# A nanobody on the helices of grapevine ELI1

The surface covered by this nanobody was a patch of helices and adjoining loops, mixing hydrophobic and polar side chains. It belonged to the target, the chloroplastic-like pentatricopeptide repeat-containing protein ELI1 from Vitis vinifera.

Target sequence: MYAKCGKIDDACLVFVKTSEKDVALWNAMILGLAYHGDGSDSLAVFSQMERTGVQPNDVTFIGVLSACNHSGLVEEGRVQFSSMADKHGLSPKLEHCACMLDLLGRVGHLKEAYELVQNMEGGRTLLELGDR

Starting nanobody: QVKLEESGGGLVQAGGSLRLSCAASGRTSDLFLMGWFRQTPGKERELVAAIILVIGRTHYADSVKGRFTISRDNAKSTVYLQMNSLKPEDTAVYYCAASEGVGNWDYWGPGTQVTVSS

The two are predicted to dock like this:
């Protein structure tokens, strides 16, 4: 609902007008585009963020995985979820795992979703299972 | 490492139209924003229009909304400013500018004069 209130236009305006662009400003664009239903643009903005050297954080990946989820981009979701640890040194949190479970379940990859749940139970997050 | 060159300026009658072009060369794949600024003698440069290249979203100064349109070509190495319903108050040097999205507007063209006569 947040993205439907025109928040992406506000985020773009701030981005154009702000001389120092920090991770929070990039995150606002990425999340806004994701929730506006423009997942491919959200991922394009994320790619530009990476090329600038601004370091993504947990909130960045909520936006990135939400973009994949809303757009049904399973392969991109897998790549980005793995990259949190492999490339950016970030441990996936409950919100990230929930986005991936949603994506995998929605496209019918139930074995992979089950494996994700099993890895979460081995780590830390039994409480997020089946919350839907 | 990015070079910007404007063209299309000139003299035009009030109510007329003009189209400015800005060609970017060099390492243009890292550009995130391009835009147009204008400056009259004794005043600061002001943002006229901007475009976020990767997603095509635009922004306009209130003074030009509905009259000016910023656009880009398919290769995203050239941006345009279509200026319609020109007024004498639009008379200025127009500068193309570009940013990689980290800091300020880092790259500037030399500017092109637009003169609107009444």
């Amino acid at each position: 609902m947040y993205a439907k209130c025109g928040k992406i236009d506000d985020a773009c305006l701030v981005f154009v007008k702000t001389s120092e662009k920090d991770v929070a400003l990039w995150n606002a664009m990425i999340l806004g585009l994701a929730y506006h239903g423009d997942g491919s643009d959200s991922l394009a903005v994320f790619s530009q963020m990476e090329r600038t050297g601004v370091q993504p954080n947990d909130v960045t990946f909520i936006g990135v995985l939400s973009a994949c989820n809303h757009s049904g981009l399973v392969e991109e979701g897998r790549v980005q979820f793995s990259s949190m640890a492999d490339k950016h040194g970030l441990s996936p949190k409950l919100e990230h795992c929930a986005c991936m479970l949603d994506l995998l379940g929605r496209v019918g990859h139930l074995k992979e979703a089950y494996e994700l749940v099993q890895n979460m139970e081995g780590g830390r997050t039994l409480l997020e299972l089946g919350d839907r | 490492q990015v070079k910007l060159e404007e063209s299309g300026g000139g003299l035009v009658q009030a109510g007329g139209s003009l189209r400015l072009s800005c060609a970017a060369s060099g390492r243009t794949s890292d550009l995130f924003l391009m835009g147009w600024f204008r400056q009259t003698p004794g005043k600061e440069r002001e943002l006229v229009a901007a475009i976020i290249l990767v997603i095509g979203r635009t922004h306009y100064a209130d003074s030009v909304k509905g009259r000016f349109t910023i656009s880009r070509d398919n290769a995203k190495s050239t941006v345009y400013l279509q200026m319609n319903s020109l007024k004498p108050e639009d008379t200025a040097v127009y500068y193309c500018a570009a940013s990689e999205g980290v800091g300020n507007w880092d790259y500037w063209g030399p500017g092109t004069q637009v003169t609107v006569s009444s």

All structures and binding effects here came from calculation, not experiment. Residues are numbered sequentially along each chain, without an antibody scheme. Each candidate was compared with the parent, the best design up to that point.

## 1. L33→W and G103→D

We begin with binder L33 in CDR1, which grazed target V16 and K21, and binder G103 in CDR3, which grazed target S19 and K21. Predicted binding was greatly reduced. No reliable complex emerged; perhaps the added bulk or charge did not fit.

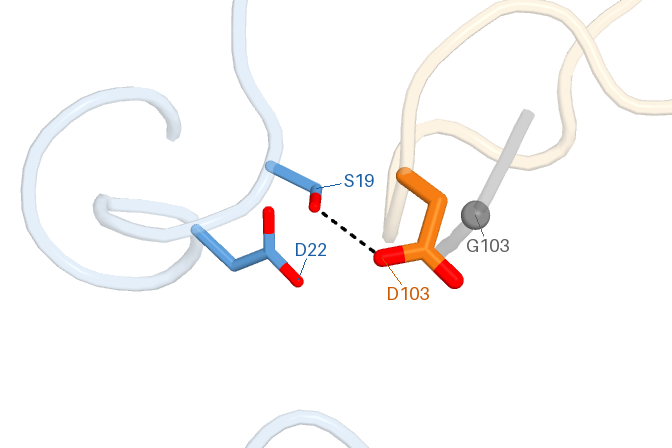
G103→D near target S19 and D22, with the old side chain gray, the new one orange and target residues blue. In every panel, a dashed line is a polar contact in that particular model; the description keeps to bonds found in a majority of the models.

## 2. D30→N and F32→W

In CDR1, D30 formed a salt bridge with target R51 and a backbone hydrogen bond to Q48. F32 lay against target F15, W26, M29 and Q48. The candidate was predicted to bind far more weakly. Its placement was uncertain, and either lost charge or ring crowding could have been responsible.

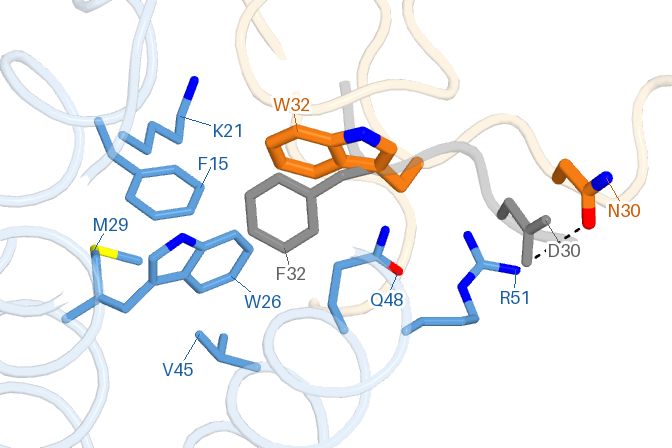
F32→W and D30→N with target F15, W26, M29, Q48 and R51.

## 3. R57→S and G101→Q

CDR2's R57 touched target I8 and C12 and paired with D9, while CDR3's G101 brushed target F15, K21 and W26. These changes were predicted to weaken binding sharply, leaving no dependable pose. Serine lacks arginine's reach and charge, and glutamine may have needed too much room.

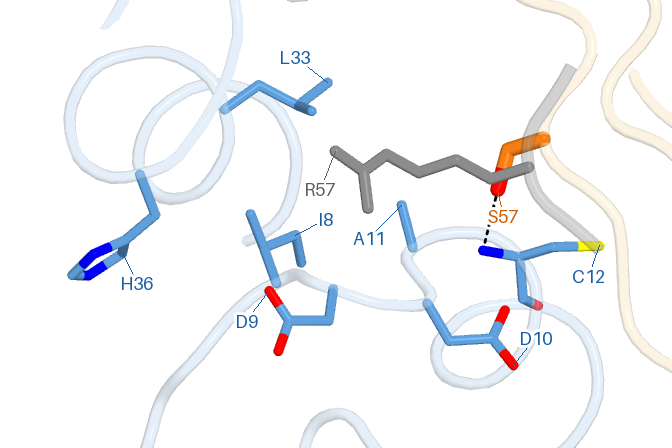
R57→S near target I8, D9, C12 and L33.

## 4. D30→Y and V54→W

Binder D30 engaged target Q48 and R51, and binder V54, in CDR2, rested on target A44. The pair was computed to be highly unfavorable. The nanobody could not be placed confidently, possibly because two large rings crowded the helix.

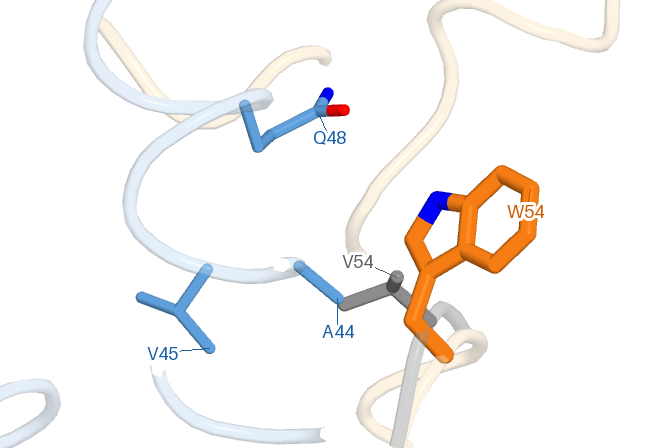
V54→W beside target A44, V45 and Q48.

## 5. W105→Y

W105 in CDR3 only skimmed target V16. With tyrosine, predicted binding was essentially unchanged. Y105 hydrogen-bonded to the V16 backbone and binder H59 also reached V16, but these contacts brought no evident benefit. The starting design remained the parent.

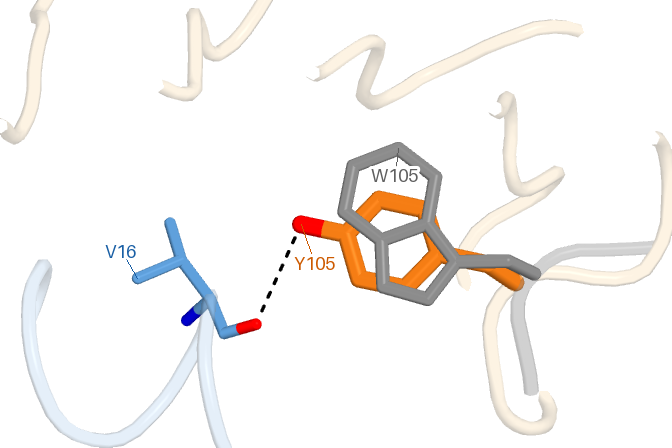
W105→Y beside target V16.

## 6. M34→A and H59→V

CDR1's M34 had no lasting target contact, and CDR2's H59 leaned on target L13. Predicted binding was improved, making this the new parent.

V59 covered target C12, L13 and V16, while A34 stayed out of contact. Binder E100 gained a backbone hydrogen bond to target Q48, and V102 lost one to target K21. Valine plausibly suited this hydrophobic patch better than histidine, though A34 may have helped indirectly.

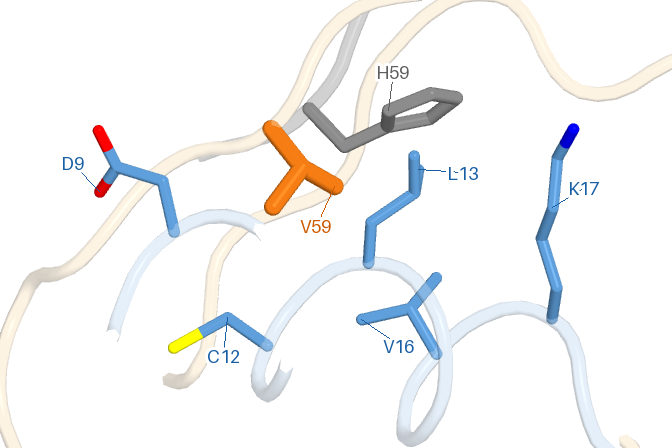
H59→V near target C12, L13 and V16.

## 7. V54→Y

Binder V54, resting on target A44, was now changed alone. The candidate was predicted to bind more weakly. Tyrosine kept no stable target contact, suggesting that a large ring could not settle where valine had.

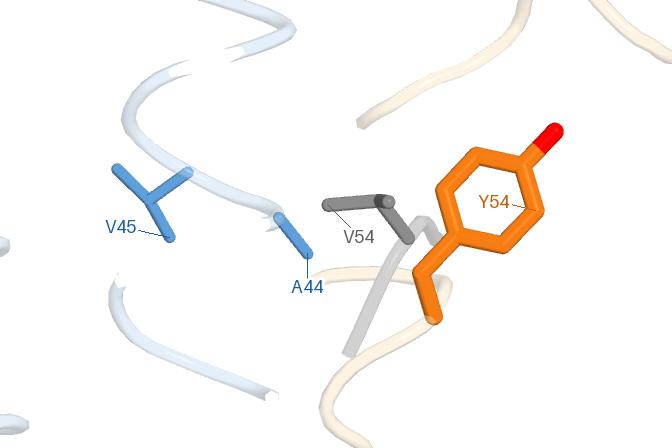
V54→Y near target A44 and V45.

## 8. R57→H and N104→H

In this parent, R57 touched target I8, C12 and L33 and formed salt bridges with D9 and D38. CDR3's N104 lay against target S19, bonded backbone to backbone. Predicted binding fell steeply.

H104 preserved those contacts, but H57 had only C12 packing and a hydrogen bond to D9. Losing the salt bridges was the likelier cause, although neither change was isolated.

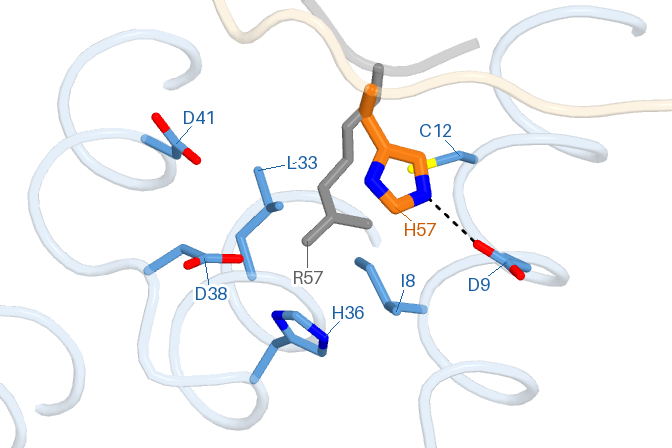
R57→H with target I8, D9, C12, L33 and D38.

## 9. F32→Q and R57→L

Binder F32 sat against target F15, W26 and Q48, and R57 paired with target D9 and D38. This combination was predicted to weaken binding severely. No trustworthy pose remained, perhaps because an aromatic ring and a positive charge went together.

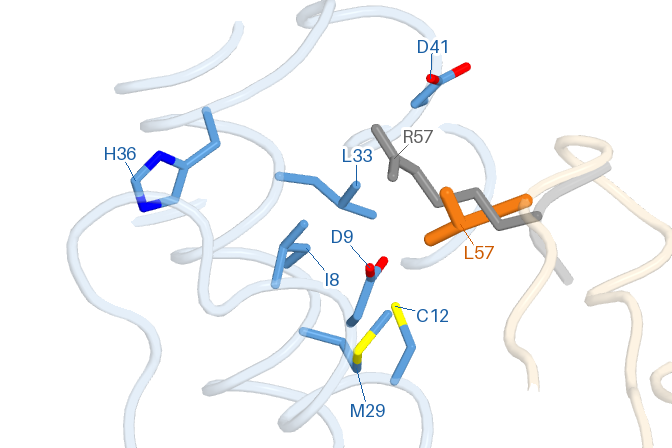
R57→L near target I8, D9, C12 and L33.

## 10. F32→V and I55→S

Here F32, with its contacts to target F15 and W26, was changed alongside CDR2's I55, which covered target L33, D41 and V45. The result was computed to be strongly unfavorable. The binding geometry was unresolved; both smaller side chains presumably offered less hydrophobic surface.

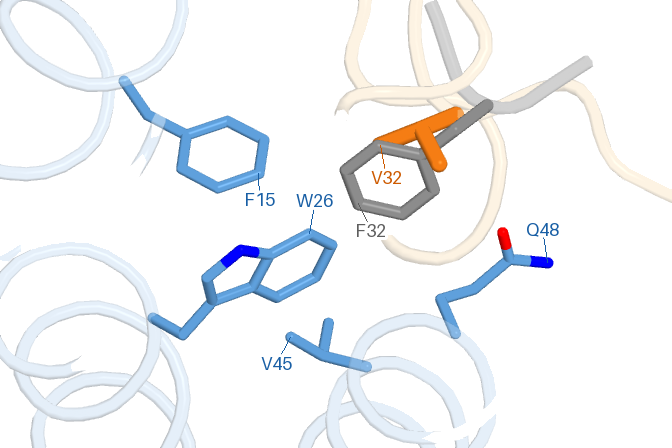
F32→V near target F15, W26, V45 and Q48.

## 11. I52→L and R57→Y

CDR2's I52 touched target C12 and V16, close to R57 and its two salt bridges. The candidate was predicted to bind much more weakly.

L52 shifted to target M29, and binder V59 lost target L13 and V16. Y57 touched target I8, D9 and C12 and hydrogen-bonded to D9, while W105 gained a bond to the target's V16 backbone. These apparently could not replace the charge pairing and original packing.

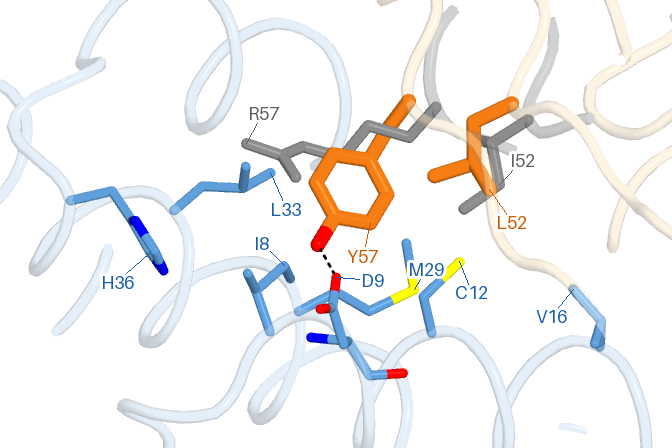
R57→Y and I52→L with target I8, D9, C12, V16 and M29.

## 12. A50→D and G101→Q

CDR2's A50 rested on target V16, and G101 lightly met target K21, W26 and T52. Predicted binding was heavily reduced, with no convincing complex. A carboxylate against valine would probably be costly, but G101→Q had also appeared in candidate 3 and remained suspect.

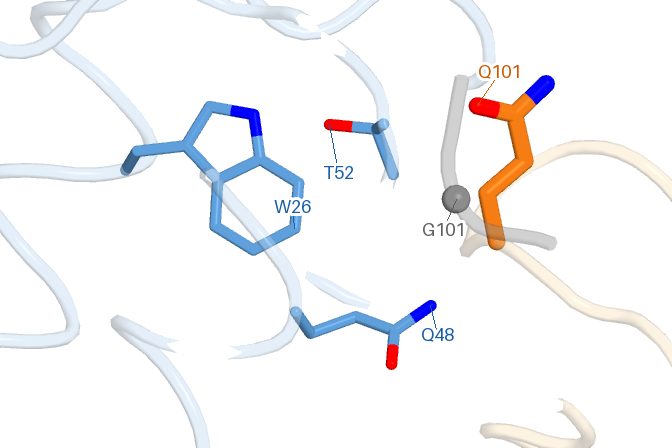
G101→Q near target W26, Q48 and T52.

## 13. V102→Q

V102 in CDR3 lay against target T52. Glutamine was predicted to strengthen binding and was carried forward.

Q102 kept that packing, hydrogen-bonded to the T52 backbone and used its own backbone to bond with target K21. Binder W105 also bonded to the target's V16 backbone. A longer, polar side chain seemed to suit this edge, where backbone partners were available.

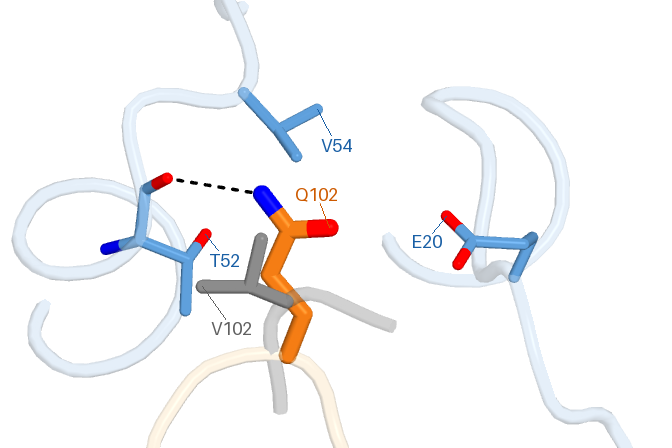
V102→Q with target E20, T52 and V54.

## 14. V54→P and N104→W

Binder V54 still rested on target A44, while N104 now only brushed target S19 and E20. The candidate was predicted to bind more tightly and became the parent.

W104 spread over target K17, T18 and S19, with a backbone bond to S19; P54 scarcely met A44. Binder F32 added target M29 and V45, and D30 regained its bond to target Q48, though I52 lost target V16 and Q102 its bond to T52. Tryptophan's broad face was a plausible explanation, but proline may also have shaped CDR2.

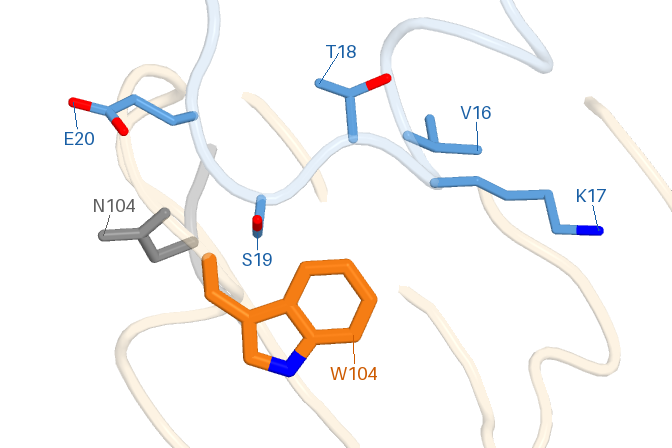
N104→W along target K17, T18 and S19.

## 15. F32→V and R57→Y

F32 now contacted target F15, W26, M29, V45 and Q48. R57 touched target I8 and L33 and paired with D9. Together the changes were computed to be very unfavorable.

V32 lost M29 and V45, and Y57 replaced the salt bridge with a hydrogen bond. Despite extra packing by binder I52 and P54, both sites probably fitted less well.

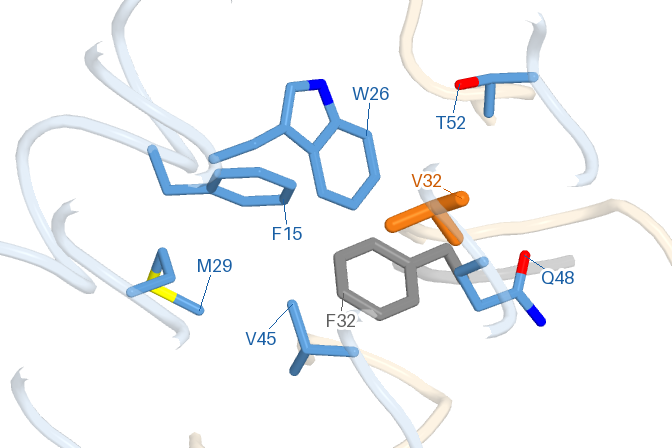
F32→V among target F15, W26, M29, V45 and Q48.

## 16. F32→W and P54→L

Binder F32 occupied the same pocket around target F15 and W26, and P54 grazed target A44. Predicted binding was greatly reduced.

W32 reached target K21 but lost M29 and V45, while L54 packed against target A44 and Q48. Binder D30 and E100 both lost their bonds to Q48, suggesting that added bulk displaced the loops.

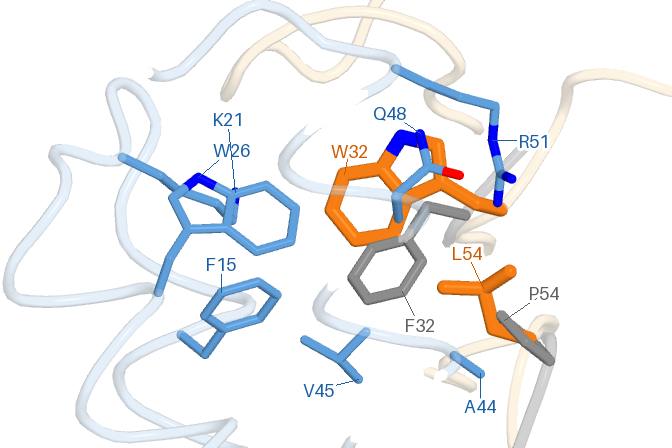
F32→W and P54→L with target F15, K21, W26, A44, V45 and Q48.

## What this target wants

Candidate 14 was best overall, carrying M34→A, V54→P, H59→V, V102→Q and N104→W. Its interface was confidently modelled, and its predicted binding was far better than the starting design's.

Final nanobody: QVKLEESGGGLVQAGGSLRLSCAASGRTSDLFLAGWFRQTPGKERELVAAIILPIGRTVYADSVKGRFTISRDNAKSTVYLQMNSLKPEDTAVYYCAASEGQGWWDYWGPGTQVTVSS

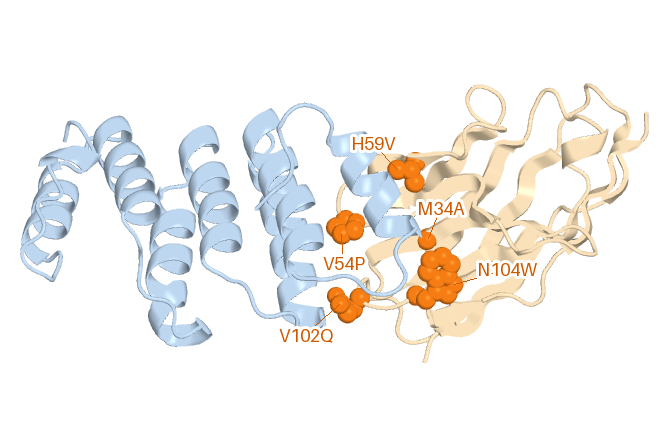
The final complex, with the target pale blue, the binder pale orange and changed side chains as orange spheres.

The predictions favor phenylalanine at binder position 32, against target F15, W26, M29 and V45, and arginine at 57, paired with target D9. Every candidate replacing either fared much worse, although each carried a second change. They also favor compact hydrophobic residues, A50, I52 and V59, over the target's C12, L13 and V16 patch, with I55 on target L33 and V45.

In CDR3, they favor polar Q102 near target K21 and T52, and broad W104, tested only with P54, along target K17 to S19. They argue against large rings at binder position 54 and, less certainly, against enlarging G101 or G103 or putting a charge at position 50.